# Fitting a helical minibinder to anti-silencing function protein 1

The chemical problem at this site is a mixed surface. The target, the histone chaperone anti-silencing function protein 1, presents strands bearing valine, leucine and tyrosine, with arginines and acidic residues close by. A binder has to cover nonpolar groups while accommodating charges of both signs.

Target sequence: MAKVNLCHVEIKENPSLFLDPLEFEISFECSEELSEDLEFKIIYVGSAECCDYDQVLDSVLVGPVPIGRHMFLFKANPPDPCKVLDQDLIGVTVILLTGSYRDREFVRVGYYVNNDYVDPEMKENPPAKPVIEKLQRNILVSEPRVTKFHIKWDD

Starting minibinder, 91 residues: GAALSAAEREAEERRRELLERLERRFEELVGPAGMLALIFMPESEMFRRIIEHFEEDMEAAETPEEADLVMQFVVLVHKKLQAEKRRLERQ

Here is the predicted structure of the unmutated complex.
């Protein structure tokens, strides 16, 4: 039986600049007191073709976790554009929010994200070398993909 | 390569089978006239149609790795259709 159920994720300040922090407001319900912390991670998928370009943007430990409903703000660094191939910076990719307990992932929320210029001229005629400071990051918040996994909550 | 455990071999086989299924599902999406219909849609509508087509595959994912693979495949399909659109516009 799951001890933690994710209730809601609200993404703050979206769309934003590519280099702005990500801000996720996470709400969950805990049905039994946990003896260890929950761990939440935000992961940016730098290339759909190769997982070597995945970036863990930040990780946070939440605890102690009493019974009840909880909410916290998870603010993470933006992806490092130097670790993404130029060909993969503009366009659609994925951001993941994961929740785990004792290194066992119990929930994963996937979002498609589109990175593109706001300036119509740059959208139509993009520079050969991406101008990172002018990229907008638009997380497609109406299309989350939530997957729940059964884990052992006790030892 | 390196020797794989039985569990690793089963995981690699499931991954390969999922990729083969996703390729067949892609062919269903872009069948004889499907590619052209998709690329002449507005960009947001085209992407929505791709996502909807693969929703069944997303719901069938049983592990984080499978869920990742489906989402990554959707991204790759979108890139492929965008590239095809550009190729046709050059003609």
């Amino acid at each position: 039986m799951a001890k933690v159920n994710l209730c809601h994720v609200e993404i703050k300040e979206n769309p934003s600049l590519f280099l702005d922090p990500l801000e996720f407001e996470i709400s969950f319900e805990c049905s039994e007191e946990l003896s260890e912390d929950l761990e939440f991670k935000i992961i940016y998928v730098g290339s759909a073709e190769c997982c070597d370009y995945d970036q863990v943007l930040d990780s946070v430990l939440v605890g102690p976790v009493p019974i009840g409903r909880h909410m916290f703000l998870f603010k993470a660094n933006p992806p490092d554009p130097c670790k993404v191939l130029d060909q993969d910076l503009i366009g659609v990719t994925v951001i993941l929010l994961t929740g785990s307990y004792r290194d066992r992932e119990f929930v994963r929320v996937g979002y498609y994200v589109n990175n593109d210029y706001v300036d119509p001229e740059m959208k139509e005629n993009p520079p050969a070398k991406p101008v990172i400071e002018k990229l907008q990051r638009n997380i497609l918040v109406s299309e989350p993909r939530v997957t729940k996994f059964h884990i052992k909550w006790d030892d | 390569g390196a020797a794989l455990s039985a569990a690793e071999r089963e995981a690699e086989e499931r991954r390969r089978e999922l990729l083969e299924r996703l390729e067949r599902r892609f062919e269903e999406l872009v069948g004889p006239a499907g590619m052209l219909a998709l690329i002449f849609m507005p960009e947001s509508e085209m992407f929505r149609r791709i996502i909807e087509h693969f929703e069944e595959d997303m719901e069938a994912a049983e592990t984080p790795e499978e869920a990742d693979l489906v989402m990554q495949f959707v991204v790759l399909v979108h890139k492929k259709l965008q590239a095809e659109k550009r190729r046709l516009e050059r003609q």

The binder meets the target through its third and fourth helices. All structures and binding outcomes here are computed predictions, with no measurements behind them. Each candidate is built on the best design so far, the incumbent, and compared with it.

## Glutamate in place of Ile51

Binder Ile51, in helix 3, rests against target Tyr112. For the glutamate variant, the predicted affinity declines.

Glu51 still touches Tyr112 and adds a backbone hydrogen bond with target Arg145. Nearby contacts rearrange: some form, but binder Phe47 leaves Tyr112, and binder Met71 leaves target Tyr111 and Arg145. Putting a carboxylate against an aromatic surface probably costs more than the new bond returns. Isoleucine stays.

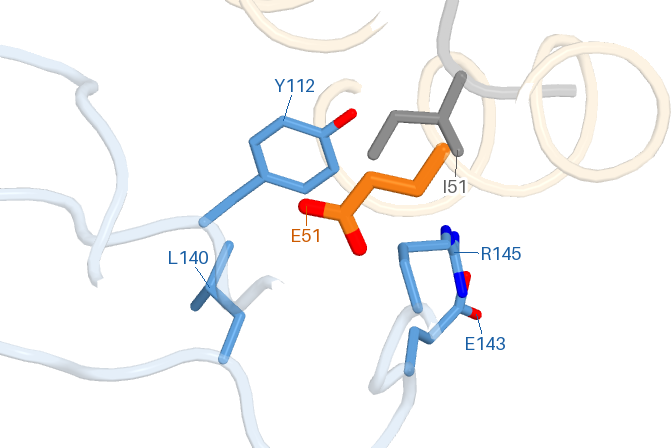
Glutamate (orange) in place of binder Ile51 (gray), with target Tyr112, Leu140, Glu143 and Arg145 in blue. In every panel, a dashed line is a polar contact in that particular model; the discussion ignores those that don't recur across predictions.

## Valine in place of Glu55, glutamine in place of Glu62, glutamate in place of Ala67

Binder Glu55, in helix 3, forms a salt bridge with target Arg145. The binder's loop residue Glu62 grazes target Phe149, and its Ala67, in helix 4, grazes target Thr147. Were the binder to take on these replacements, the predicted result would be a large loss of binding.

No reliable bound arrangement emerges, so there are no new contacts to interpret. The larger, charged Glu67 may crowd the interface, but no single replacement can be blamed. None is kept.

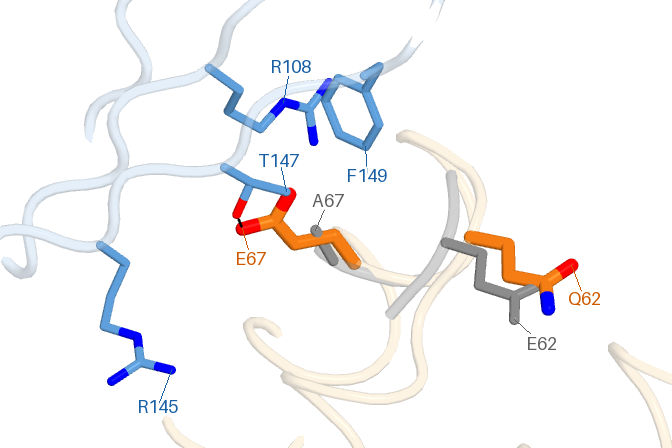
Glutamate in place of Ala67 and glutamine in place of Glu62, near target Arg108, Arg145, Thr147 and Phe149.

## Alanine in place of Phe47, aspartate in place of Glu55, tyrosine in place of Val74

Binder Phe47, in helix 3, covers target Val92, Tyr112 and Leu140. Binder Glu55 pairs with target Arg145, and binder Val74, in helix 4, leans on Tyr112. Should the binder carry all three replacements, its affinity is expected to fall.

The binder shifts on the target. Ala47 has no lasting contact, Asp55 touches Arg145 without a salt bridge, and Tyr74 makes a backbone hydrogen bond with Tyr112. Lost nonpolar coverage and added bulk could both contribute. The incumbent stands.

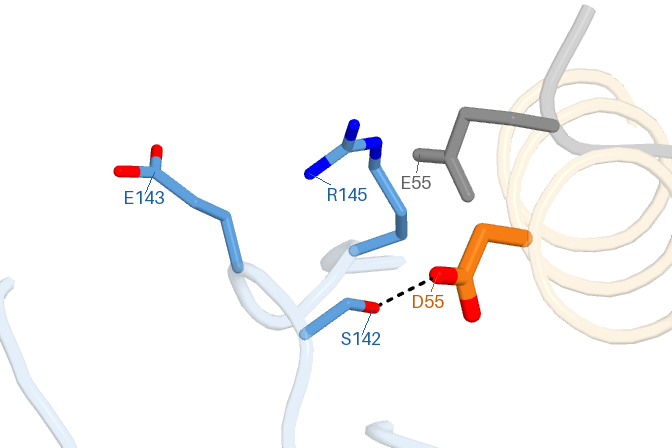
Aspartate in place of Glu55, with the earlier binder overlaid on the new pose, near target Ser142, Glu143 and Arg145.

## Lysine in place of Leu76

Binder Leu76, in helix 4, lies against Ala48 and Glu49 in a target loop. With lysine here, modelled binding comes out about equal to the incumbent's.

Lys76 keeps only the Glu49 contact and, despite the opposite charges, forms no salt bridge. This suggests a peripheral position where water screens charge. Leucine stays.

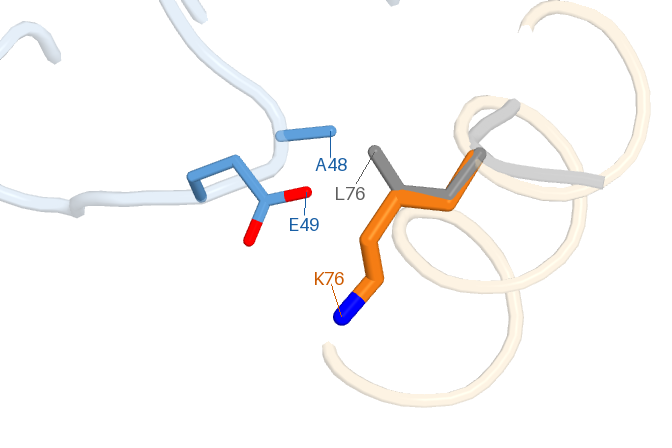
Lysine in place of Leu76, beside target Ala48 and Glu49.

## Phenylalanine in place of Leu76, methionine in place of Lys79

Binder Leu76 touches that same loop, while Lys79, a turn further along, forms a salt bridge with target Asp88. The predicted effect of this pair is weaker binding.

Both new side chains merely brush target Glu49. Methionine cannot replace the charge pairing, a plausible cause, although poorer packing at binder position 76 may also matter. Both replacements are dropped.

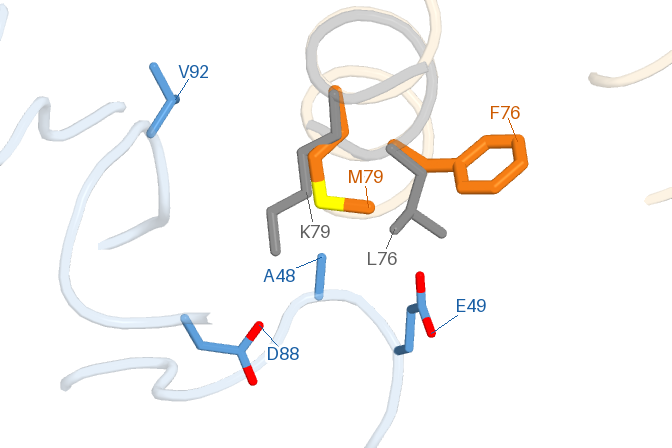
Phenylalanine in place of Leu76 and methionine in place of Lys79, with target Ala48, Glu49, Asp88 and Val92.

## Phenylalanine in place of both Met71 and Gln72

Binder Met71, in helix 4, nestles among target Val94, Gly110, Tyr111, Tyr112 and Arg145. Binder Gln72 touches target Ala48. For the double phenylalanine variant, the computed affinity declines.

Phe71 keeps methionine's partners and Phe72 adds target Val45 and Val94, so the contacts do not explain the decline. Rigid rings may fit less comfortably than flexible chains. Neither is kept.

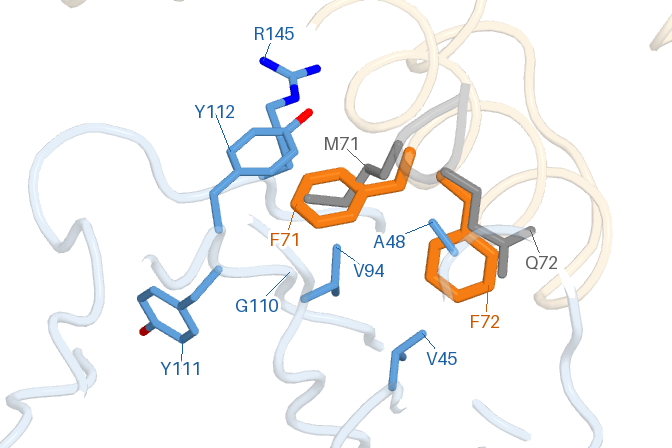
Phenylalanines in place of Met71 and Gln72, among target residues including Val45, Ala48, Val94 and Tyr112.

## Histidine in place of Met58

Binder Met58, in helix 3, lies against target Arg145. Were the binder to take on histidine here, the result would be an improvement in predicted binding.

His58 touches the same arginine, while binder Glu55 loses its salt bridge to it, so the contacts alone do not account for the gain. Perhaps the flat, polar ring suits the guanidinium group better. This candidate becomes the incumbent.

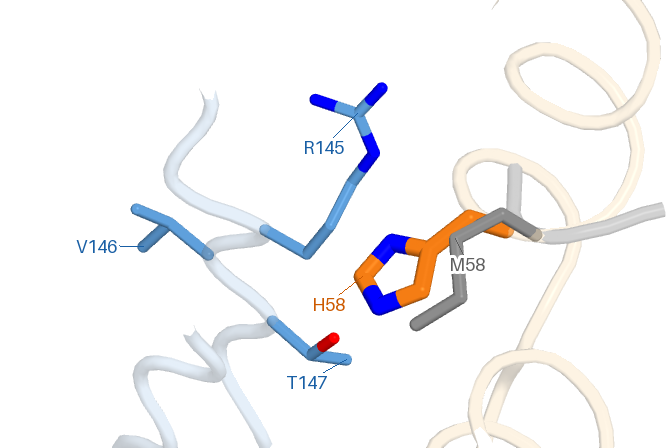
Histidine in place of Met58, beside target Arg145, Val146 and Thr147.

## Serine in place of Met71

Binder Met71 still spans target Val94, Gly110, Tyr111, Tyr112 and Arg145. Should the binder carry serine instead, its affinity is predicted to fall.

Ser71 reaches only Tyr112. A short polar side chain probably leaves unfilled the largely nonpolar space that methionine occupies. Methionine stays.

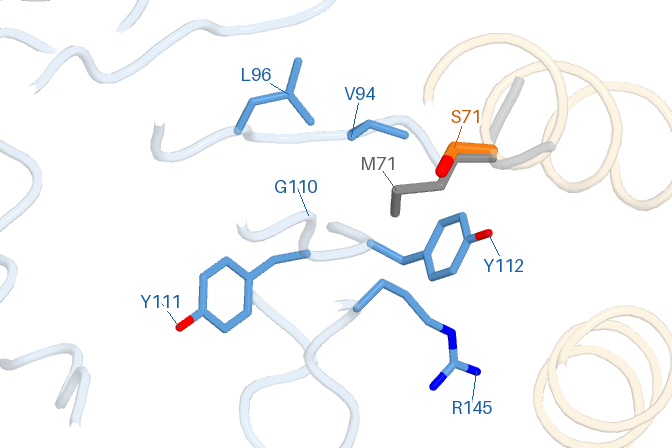
Serine in place of Met71, with target Val94, Leu96, Gly110, Tyr111, Tyr112 and Arg145.

## Aspartate in place of Phe47

The ring of binder Phe47 sits on target Val92, Tyr112 and Leu140. With aspartate, predicted binding comes out weaker than the incumbent's.

Asp47 makes only glancing contact with Val92. The likely penalty is twofold: the hydrophobic patch loses its cover, and a charge sits beside it without a partner. The replacement is discarded.

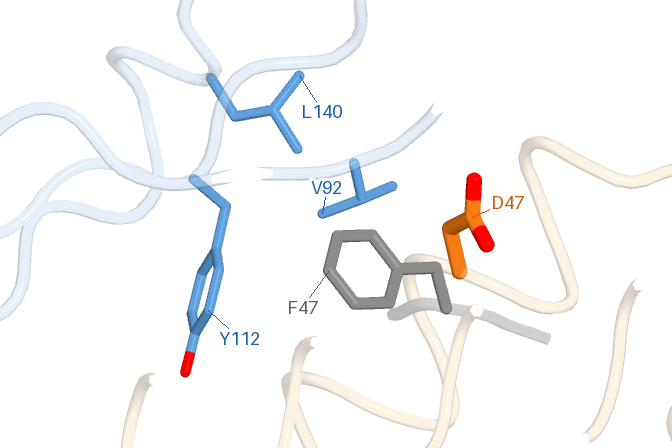
Aspartate in place of Phe47, near target Val92, Tyr112 and Leu140.

## Aspartate in place of Glu8

Binder Glu8, in helix 1, has no persistent contact with the target. The expected effect of shortening it is that binding gets neither stronger nor weaker.

Asp8 makes no lasting contact either, consistent with a conservative change away from the interface. Glutamate stays.

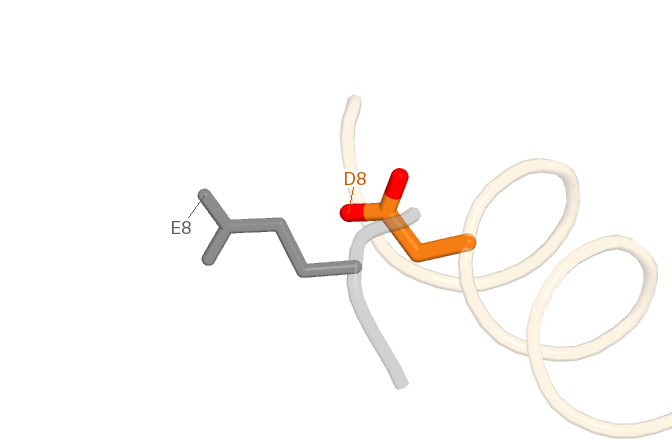
Aspartate in place of Glu8, with the earlier binder overlaid on the new pose and no target residue near enough to draw.

## Leucine in place of Phe47, aspartate in place of Glu55

Binder Phe47 covers target Val92, Tyr112 and Leu140, whereas binder Glu55 has lacked a steady partner since His58 arrived. For this double variant, the predicted affinity improves.

Leu47 holds Val92 and Leu140, and Asp55 restores the salt bridge with target Arg145. Unlike alanine or aspartate, leucine seems to retain enough nonpolar coverage. Asp55 also appears in the earlier, unfavorable triple replacement, where it forms no bridge, so its value may depend on its surroundings. Neither change is isolated, and both enter the incumbent.

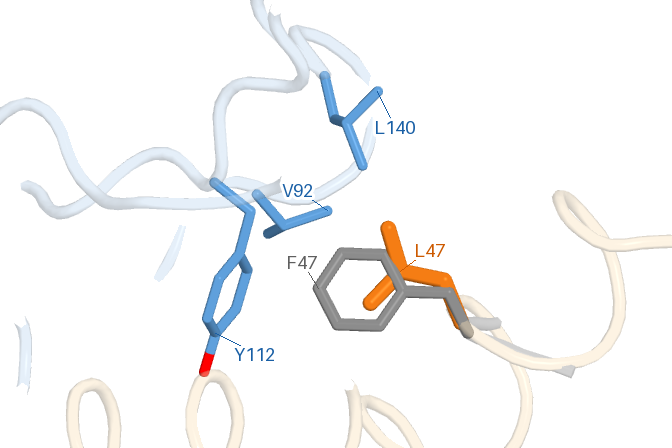
Leucine in place of Phe47, near target Val92, Tyr112 and Leu140.

## Phenylalanine in place of Ile51, glutamine in place of Glu62, alanine in place of Pro64

Binder Ile51 touches target Tyr112, and binder Glu62 skims target Phe149. Binder Pro64, early in helix 4, meets target Glu105 and Phe149. Were the binder to take on these replacements, the modelled result would be a loss of binding strength.

Phe51 adds target Leu140 and a backbone hydrogen bond with target Arg145. Gln62 still skims Phe149, and Ala64 trades Glu105 for target Arg108. Binder Asp55 now sits near target Glu143, so repulsion may offset the added packing, as might losing proline's rigidity. The incumbent stands.

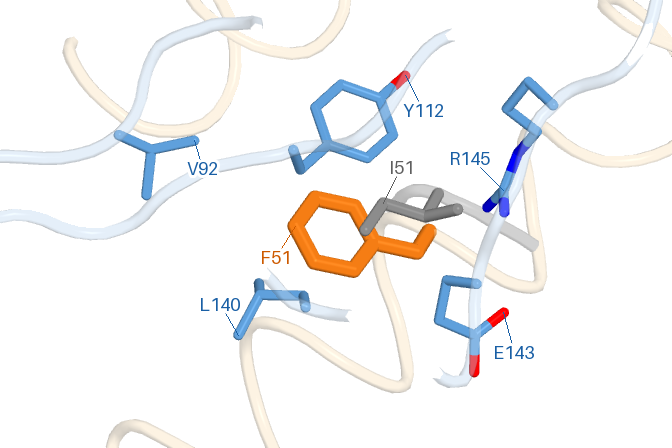
Phenylalanine in place of Ile51, with target Val92, Tyr112, Leu140, Glu143 and Arg145.

## Valine in place of Ile39, proline in place of Ser44, arginine in place of Gln72

Binder Ile39 (helix 2) and Ser44 (helix 3) have no stable target contacts, and binder Gln72 touches only target Ala48. Should the binder carry these replacements, its affinity is predicted to rise.

Arg72 lies along target Val45, Ala48 and Cys51, hydrogen bonds to the backbone of target Ser47 and forms a salt bridge with target Asp54. Its long stem and charged tip appear well matched to this mixed surface. Val39 and Pro44 remain out of steady contact but could influence the fold, so arginine is the probable contributor without being a proven one. All three join the incumbent.

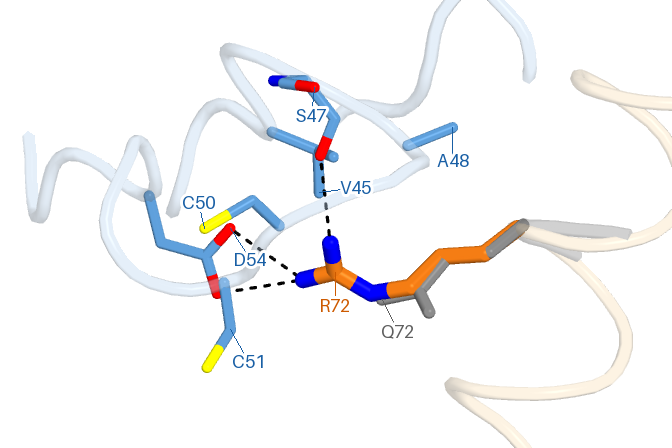
Arginine in place of Gln72, with target Val45, Ser47, Ala48, Cys50, Cys51 and Asp54.

## Methionine in place of Asp68

Binder Asp68, in helix 4, forms a salt bridge with target Arg108. With methionine, computed binding comes out weaker than the incumbent's.

Met68 reaches target Val45, Val94 and Leu96, but the bridge disappears and binder Arg72 loses Val45. The new hydrophobic contact apparently fails to repay those losses. Aspartate stays.

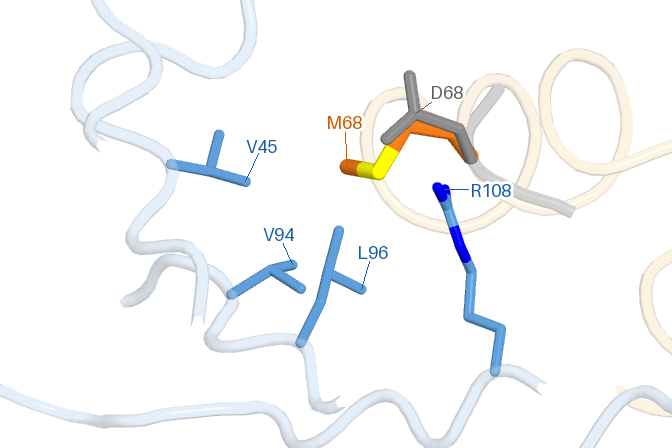
Methionine in place of Asp68, near target Val45, Val94, Leu96 and Arg108.

## Alanine in place of Met46

Binder Met46, in helix 3, makes no sustained contact with the target. The expected effect of alanine here is essentially unchanged binding.

Ala46 likewise finds no partner, suggesting that this side chain contributes little to the interface. The replacement is not carried forward.

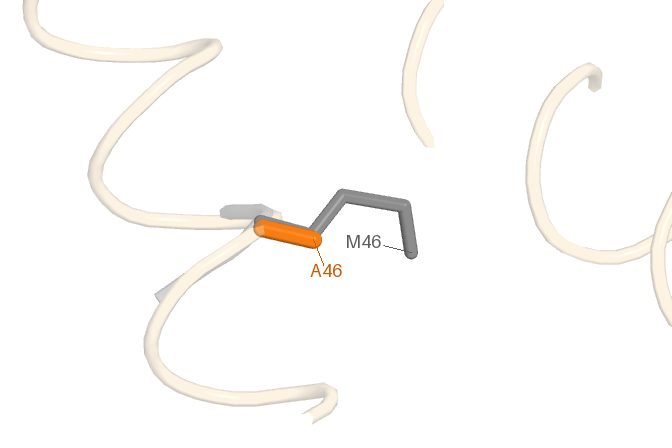
Alanine in place of Met46, with no target residue near enough to draw.

## The resulting design and what this target wants

The best design overall carries Val39, Pro44, Leu47, Asp55, His58 and Arg72. Its predicted binding is far better than the starting design's, and its interface is modelled with confidence.

Final sequence: GAALSAAEREAEERRRELLERLERRFEELVGPAGMLALVFMPEPEMLRRIIEHFDEDHEAAETPEEADLVMRFVVLVHKKLQAEKRRLERQ

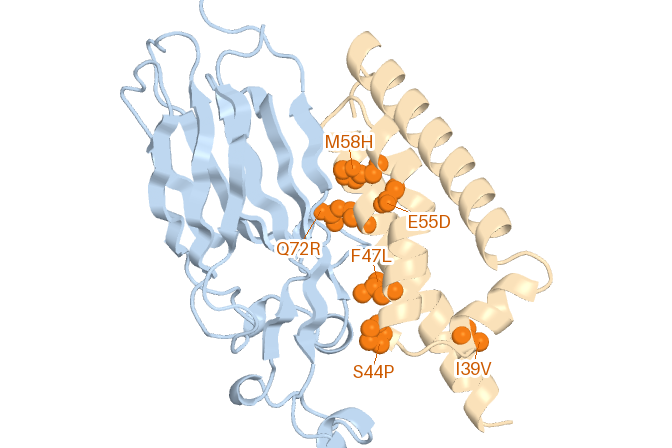
The final complex, with the target pale blue, the binder pale orange and the side chains that differ from the start as orange spheres.

The predictions favor a nonpolar center over the target's strands. Binder Met71 supplies a long, flexible chain beside target Val94 and Tyr112, and binder Leu47 covers target Val92 and Leu140. Binder Ile51, Val74 and Val75 gather around Tyr112, while binder Pro64 meets target Phe149.

Around that center, they favor complementary charges: binder Asp55 with target Arg145, binder Asp68 with target Arg108, binder Arg72 with target Asp54, and binder Lys79 with target Asp88. Of these, only Asp68 is tested alone. Histidine is preferred to methionine at binder position 58, beside Arg145.

They disfavor acids at binder positions 47 and 51, a small polar residue at 71, and trading the salt bridge at 68 for hydrophobic contact. Candidates that add phenylalanine or tyrosine at the interface also fare worse, though always with several replacements at once. Touching more of this target does not by itself improve predicted binding: each side chain appears to need the size and chemistry of the patch it faces.